# Mutating a minibinder against a Streptomyces helicase-associated protein

The target was a helicase-associated domain-containing protein from Streptomyces, possibly just one domain of it. Its binding site was largely helical, with a small hydrophobic patch among lysines and arginines.

Target sequence: MPLPPEQEAHAKPSKAASGAFERGIAALAQYKARTGSATAPRGHVEQLEDGAEVKLGVFLSNTKTRHAKLTAARRKVLVELGVDWA

Starting minibinder, 94 residues: SLAALEAEIEATINEMQYYANDKDFKKDVMNNALDVKTAKSESEMEQMLEFIEDFVEEEAESVSARRARILRRLFRRLARILRRYWYLKMALAQ

Co-folded model of the target and the binder:
């Protein structure tokens, strides 16, 4: 049975959350490698090598605002990239 | 009208707060809904909706299965309304 666009029948992670955090992390890692910093203005847009434009500034702002809601795993990843909010 | 859509947005987010455990859920969603309303491209608007979806999925992990289903349904409604808002705003700006 050829499935349509993406395989939800045996899905890897949740489709709803599969892109936003990972894209934010990829953008942050690229930005930090280039600039040495884990902080960016809210309006900053980071273009990934695949052409995706990630609103890294918004991602970072959301992370700061929601730091108490982050899972331990997500918080650990952000701390490893140098994000400091607590 | 944009005003009517704004009222629908707020009502939908208020309803989402009723099913959420996080008392700040409405605030976080409203902040990102502003970014949808002011997005300068379709790609940007969709990315902002994905941020809101991530908030919903995080909350869905902390509530009952029934509340999670309702939150996801409300998110789909919110996304539809926000898209309509954005396209109407773009059309009026033309």
């Amino acid at each position: 049975m050829p499935l349509p666009p993406e395989q939800e029948a045996h899905a890897k992670p949740s489709k709803a959350a599969s892109g936003a955090f990972e894209r934010g992390i990829a953008a942050l890692a690229q930005y930090k490698a280039r600039t040495g910093s884990a902080t960016a203005p809210r309006g900053h847009v980071e273009q990934l090598e695949d052409g995706a434009e990630v609103k890294l500034g918004v991602f970072l702002s959301n992370t700061k605002t929601r730091h108490a809601k982050l899972t331990a795993a997500r918080r650990k990843v952000l701390v490893e990239l140098g994000v400091d909010w607590a | 009208s944009l005003a009517a859509l704004e009222a629908e947005i707020e009502a939908t987010i208020n309803e989402m707060q009723y099913y959420a455990n996080d008392k700040d859920f409405k605030k976080d969603v409203m902040n990102n809904a502003l970014d949808v309303k002011t997005a300068k491209s379709e790609s940007e608007m969709e990315q902002m909706l994905e941020f809101i979806e991530d908030f919903v999925e995080e909350e869905a992990e902390s509530v009952s299965a029934r509340r999670a289903r309702i939150l996801r349904r409300l998110f789909r409604r919110l996304a539809r309304i926000l898209r309509r808002y954005w396209y109407l705003k773009m059309a009026l700006a033309q």

All structures and outcomes came from computational prediction, and none was measured in a laboratory. Each step mutated the best design so far, called the baseline, and mutations were carried forward only where stated.

## Step 1: F51L/E58R

F51L/E58R was expected to be a much weaker binder than the starting design. In binder helix 3, Phe51 had rested on the target's hydrophobic patch of Ala20, Val58 and Phe59, while Glu58 had formed salt bridges with target Arg66 and Arg74. The variant could not be placed reliably. Leucine may have covered the patch poorly, and arginine may have been repelled.

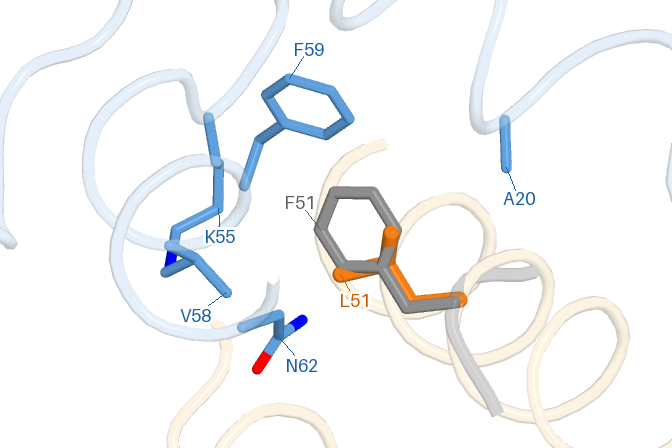
F51L overlaid on the earlier pose, with the old side chain gray, the new one orange and target residues, including Ala20, Val58 and Phe59, blue. Here and below, any dashes link polar atoms that lie close in one sampled model; the discussion ignores those that don't recur across predictions.

## Step 2: E44R/E53Y

With E44R/E53Y, a far weaker binder was expected. Binder Glu44 had formed a salt bridge with target Lys55, whereas binder Glu53 had only grazed target Ala16. No dependable complex emerged. Charge reversal beside the lysine seemed the likelier cause, although neither mutation was tested alone.

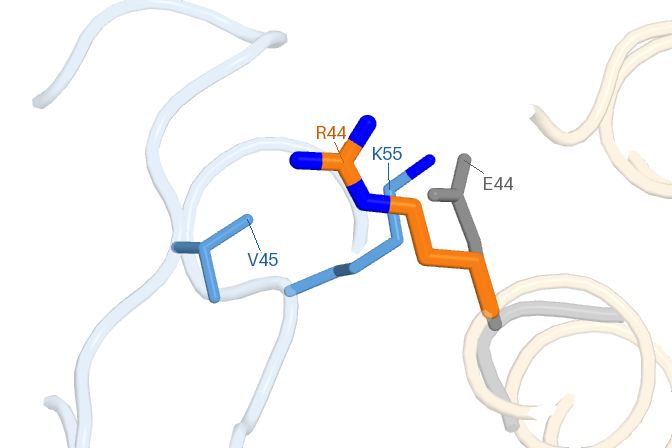
E44R beside target Val45 and Lys55.

## Step 3: D35E/F51D/F55M

D35E/F51D/F55M was expected to bind much more weakly. Asp35, in binder helix 2, had paired with target Arg42, and binder Phe55 had lain against target Asn62 and Arg66. The new arrangement was uncertain. Replacing the binder's Phe51 ring with aspartate was probably costly, because a carboxylate gives up its surrounding water to meet a hydrophobic surface.

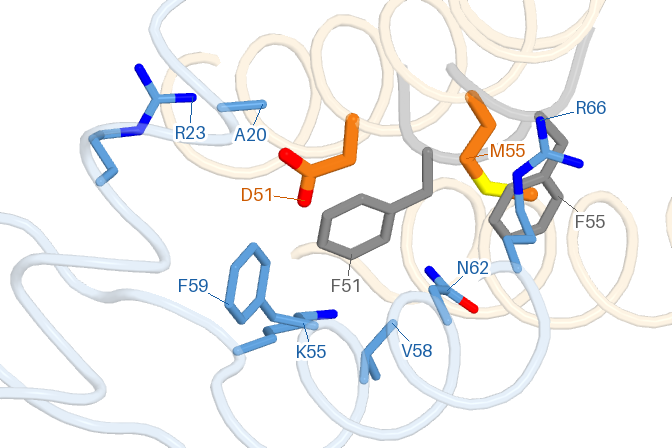
F51D and F55M with target Ala20, Val58, Phe59, Asn62 and Arg66.

## Step 4: D28N/V36I

A weaker binder was expected from D28N/V36I. In binder helix 2, Asp28 had leaned on target Arg66 and paired with its charge, but Asn28 merely brushed target Thr65. Binder position 36 made no consistent contact in either form. The salt bridges from binder Asp54 and Glu58 to target Arg74 also disappeared, suggesting that letting go of Arg66 unsettled the neighbouring interface.

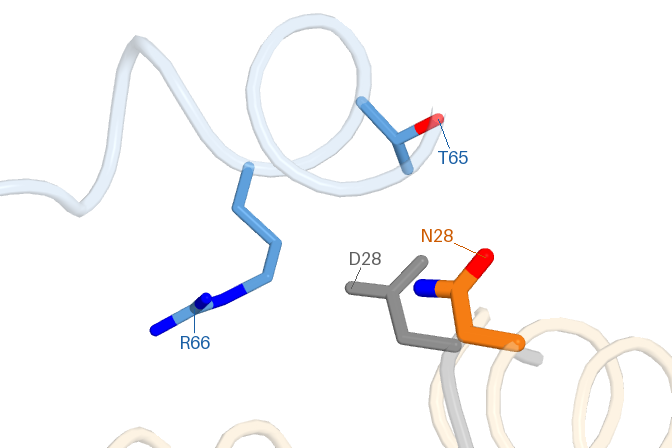
D28N near target Thr65 and Arg66.

## Step 5: D28Y/F51D

The D28Y/F51D variant was expected to be a much weaker binder. It altered both the binder aspartate facing target Arg66 and the ring covering the hydrophobic patch, and no convincing binding mode was found. Charge on the patch was again a plausible cause, though the tyrosine could have contributed.

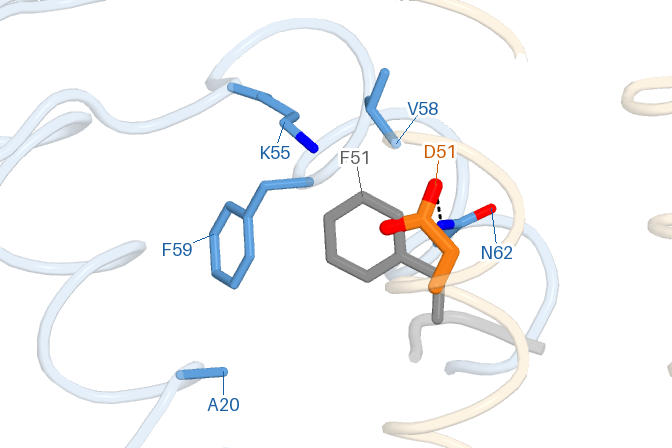
F51D facing target Ala20, Val58 and Phe59.

## Step 6: E44W/E57S/E59W

E44W/E57S/E59W made for a far weaker expected binder. Tryptophan could not reproduce the salt bridge between binder Glu44 and target Lys55. Binder Glu57 had scarcely reached target Ala17, and binder Glu59 had lacked a regular partner. Removing three acids may have reduced attraction to this basic site, but the complex was too uncertain to tell.

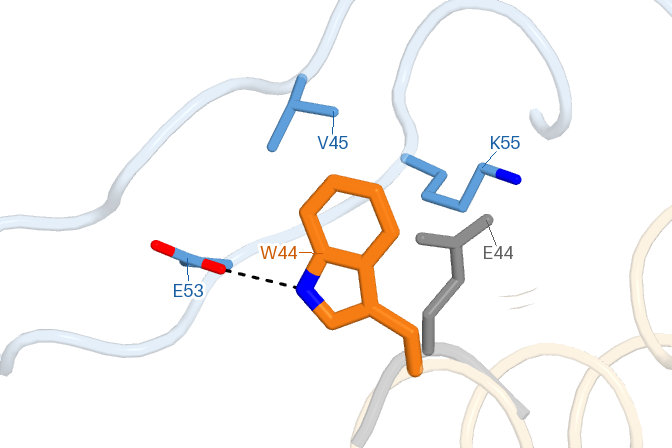
E44W with target Val45, Glu53 and Lys55.

## Step 7: N32Y/M48E

Much weaker binding was expected for N32Y/M48E. Binder Asn32 had hydrogen-bonded to target Asn62, and binder Met48 had nestled against target Lys55 and Val58. The new contacts could not be established. Tyrosine may have been too large to preserve the hydrogen bond, and glutamate too polar to lie against the valine.

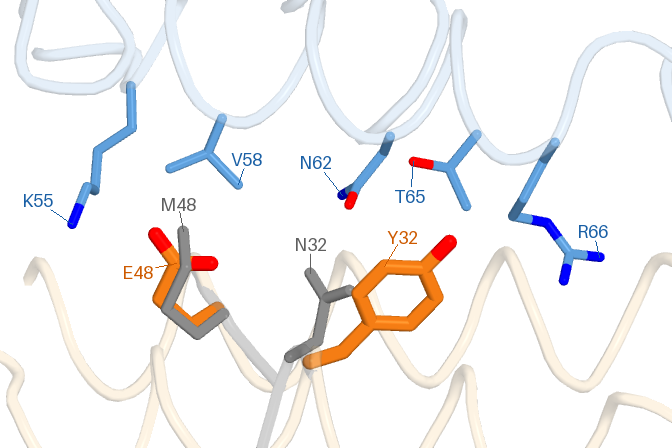
N32Y and M48E overlaid on the earlier pose, with target Lys55, Val58 and Asn62.

## Step 8: D22P/D28T

D22P/D28T was expected to be far weaker than the baseline. Asp22, in a binder loop, had formed a salt bridge with target Lys69, as binder Asp28 had with target Arg66. The variant lacked a trustworthy placement. Both charges were gone, and proline might also have distorted the loop.

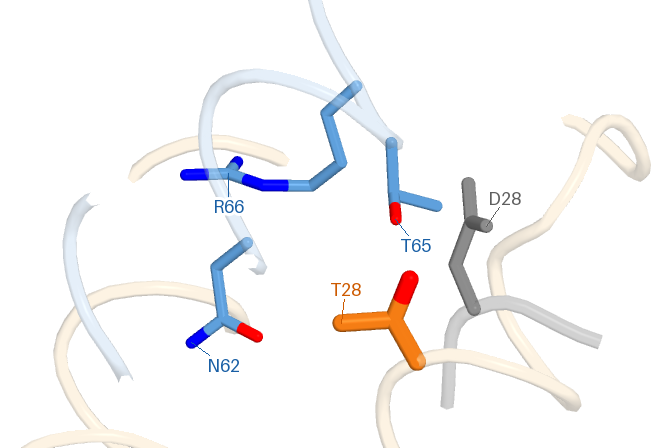
D28T near target Asn62, Thr65 and Arg66.

## Step 9: F51Y/F55M/E58Q

F51Y/F55M/E58Q was expected to be a stronger binder and became the baseline. Binder Tyr51 still covered target Ala20, Val58 and Phe59, and added a hydrogen bond to the backbone of target Lys55. Binder Met55 preserved the packing against target Asn62 and Arg66. At binder position 58, a hydrogen bond to target Arg66 replaced the salt bridges, and binder Asp22 lost its ionic link to target Lys69. A ring with an added polar anchor was a plausible source of the gain, but the three mutations were not separated.

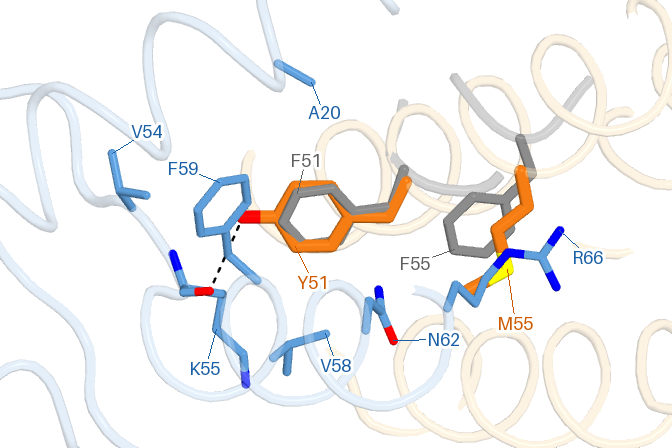
F51Y and F55M with target Ala20, Lys55, Val58, Phe59, Asn62 and Arg66.

## Step 10: F25D/E50W/D54V

Against the new baseline, F25D/E50W/D54V was expected to be a much weaker binder. Binder Glu50 and Asp54 had paired with target Arg23 and Arg74 while resting on target Ala16 and Ala17, respectively. Binder Phe25 had only skimmed target Arg66. No reliable complex was obtained, perhaps because hydrophobic side chains could not replace the acids opposite those arginines.

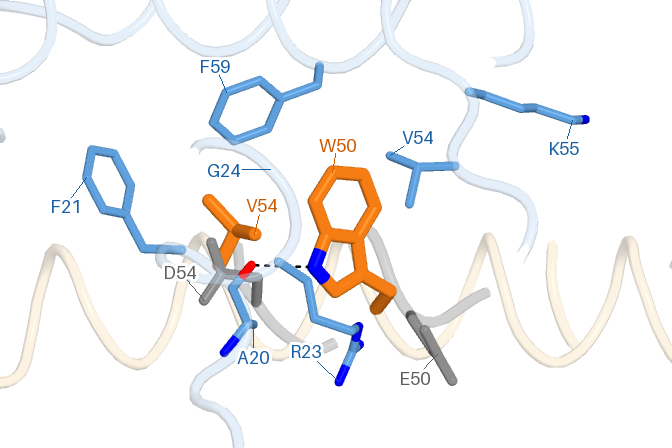
E50W and D54V with target Ala20, Phe21, Arg23 and Phe59.

## Step 11: D35N/M55I/Q58M

A much weaker binder was expected from D35N/M55I/Q58M. Binder Asn35 gave up the salt bridge to target Arg42 and hardly reached target Val58. The branched binder Ile55 retained target Arg66 but not Asn62, and binder Met58 traded its hydrogen bond for packing against target Arg66, Lys69 and Leu70. Binder Gln47 and Met48 also lost their packing with target Lys55 and Val58, respectively. The added nonpolar contact apparently could not offset these losses.

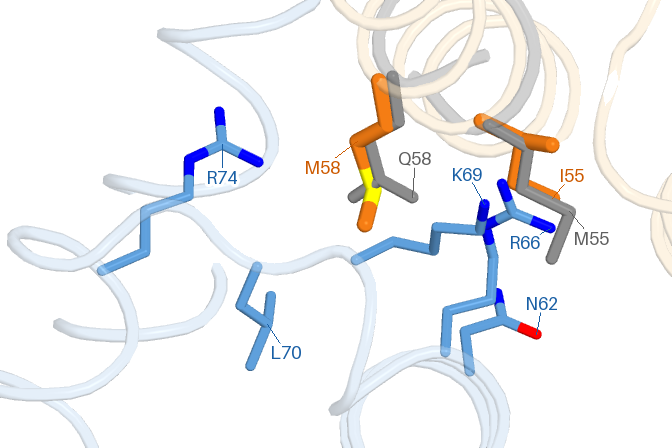
Q58M and M55I with target Asn62, Arg66, Lys69 and Leu70.

## Step 12: Y51F/M55Q

Y51F/M55Q was expected to bind far more weakly. Binder Phe51 stayed on the hydrophobic patch but had no hydroxyl to offer the backbone of target Lys55. Binder Gln55 touched target Arg66 while losing Asn62. Because phenylalanine had served in the starting design, the size of the drop suggested that the polar glutamine shared responsibility.

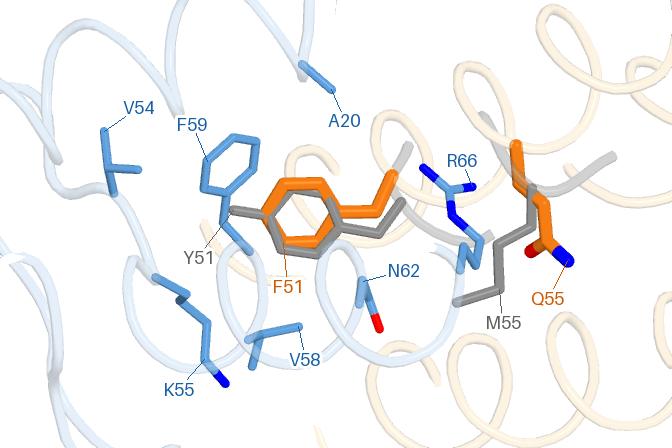
Y51F and M55Q with target Lys55, Val58, Phe59, Asn62 and Arg66.

## Step 13: N31K/Q47E/E53F

For N31K/Q47E/E53F, the expectation was a much weaker binder. Binder Asn31 had made only glancing contact with target Arg42, whereas Lys31 pressed a like charge against it. Binder Glu47 kept the glutamine's contacts with target Val54 and Lys55 but lost the hydrogen bond to the backbone of target Glu53, probably because a carboxylate cannot donate one. Binder Phe53 lost faint contacts around target Pro13 to Ala17, and binder Asp28 stopped packing against target Arg66.

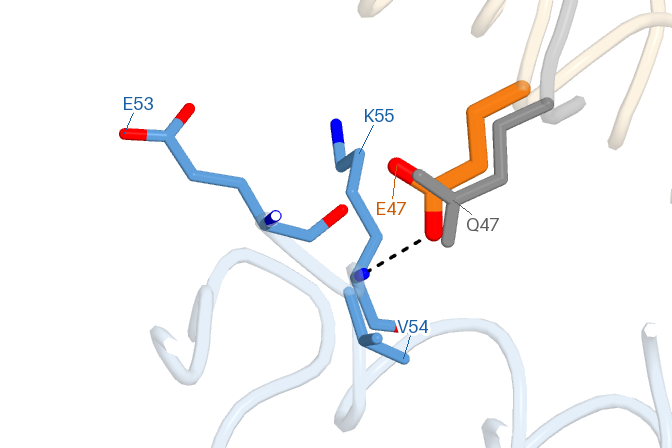
Q47E beside target Glu53, Val54 and Lys55.

## Step 14: N21D/D28H

N21D/D28H was expected to be a stronger binder, and both mutations entered the baseline. In the binder loop, Asp21 lightly touched target Lys69, where Asn21 had lacked a steady partner. Binder His28 stayed against target Arg66 without the salt bridge. That arginine gained packing from binder Phe25 and a salt bridge from binder Glu59, while target Lys69 gained a hydrogen bond from binder Ser62 and lost its packing with binder Asp22. The benefit may have come from this wider rearrangement.

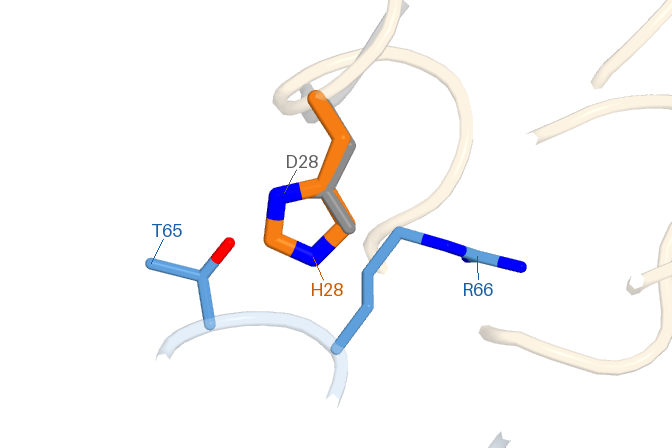
D28H near target Thr65 and Arg66.

## Step 15: H28L/Y51Q/S62D

Far weaker binding was expected with H28L/Y51Q/S62D. Binder Leu28 lay against target Thr65 as well as Arg66, and binder Asp62 replaced a hydrogen bond to target Lys69 with a salt bridge. Binder Gln51, however, left the hydrophobic patch and the target backbone to hydrogen-bond with target Asn62, and binder Gln47 lost its packing against target Lys55. Uncovering the patch probably outweighed the new contacts.

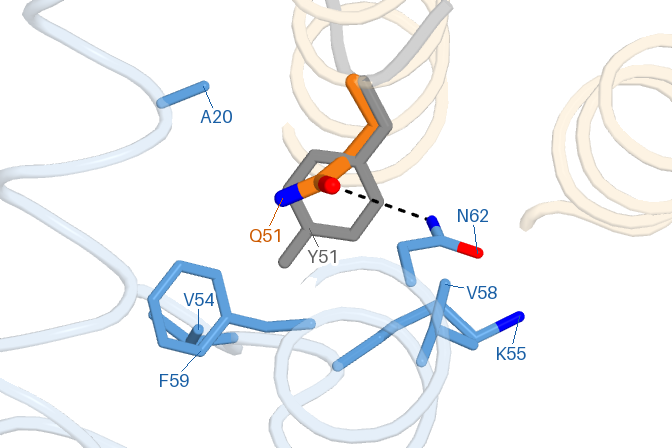
Y51Q with target Ala20, Val58, Phe59 and Asn62.

## Step 16: N32T/Q47Y/Y51R

N32T/Q47Y/Y51R was expected to be a much weaker binder, and it sat differently on the target. Binder Thr32 lost the hydrogen bond to target Asn62. Binder Tyr47 moved from the target strand at Glu53 to Lys55 toward target Arg42, Val58 and Ser61. Binder Arg51 met target Ser61, Asn62 and Thr65 instead of the patch. The replaced side chains had probably helped set the binder's orientation.

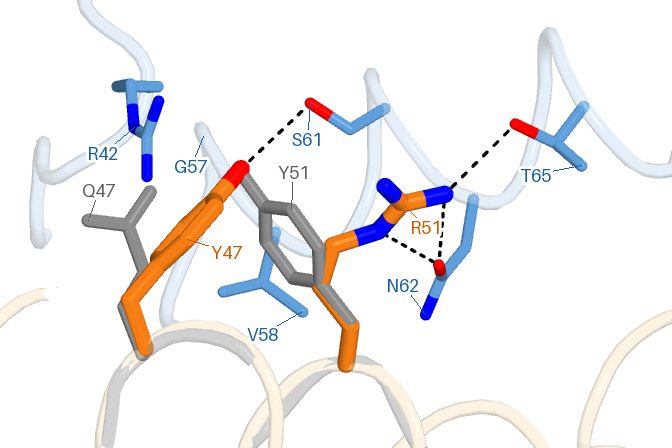
Y51R and Q47Y, with the old binder overlaid on the new pose, near target Arg42, Val58, Ser61 and Asn62.

## The resulting design

The best design came from step 14 and carried N21D/D28H/F51Y/F55M/E58Q. It was expected to be a much stronger binder than the starting design.

Final sequence: SLAALEAEIEATINEMQYYADDKDFKKHVMNNALDVKTAKSESEMEQMLEYIEDMVEQEAESVSARRARILRRLFRRLARILRRYWYLKMALAQ

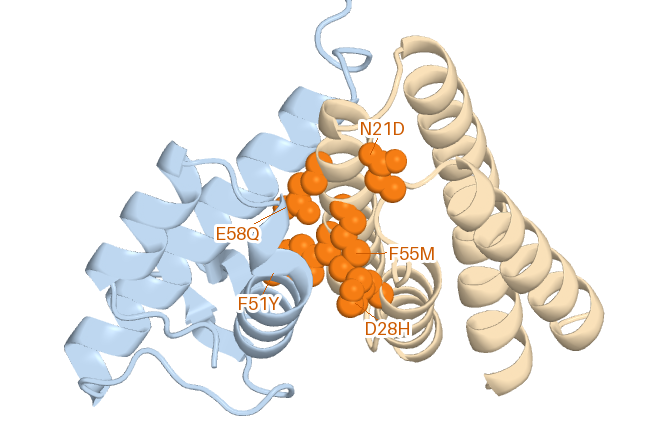
The whole final complex, with the target pale blue, the binder pale orange and side chains that differ from the start as orange spheres.

## What the predictions favored

Every step combined mutations, so preferences at single positions remained inferences. The predictions favored an aromatic ring at binder position 51 over target Ala20, Val58 and Phe59, preferably a tyrosine that also reached the backbone of target Lys55. Nearby, they favored binder Gln47 hydrogen-bonding to the target strand, nonpolar Met48 and Met55 for packing, and the small amide of Asn32 facing target Asn62.

Around this centre, they favored acids at binder positions 35, 44, 50 and 54, opposite target Arg42, Lys55, Arg23 and Arg74, respectively. Target Arg66 and Lys69 suited a mixture of binder groups: rings at 25 and 28, neutral hydrogen-bonding side chains at 58 and 62, and acids at 22 and 59. Not every starting salt bridge therefore had to be kept.

The predictions disfavored designs with a non-aromatic residue at binder position 51, isoleucine or glutamine at 55, a positive charge at 31, 44 or 58, or hydrophobic replacements for the acids at 44, 50 and 54.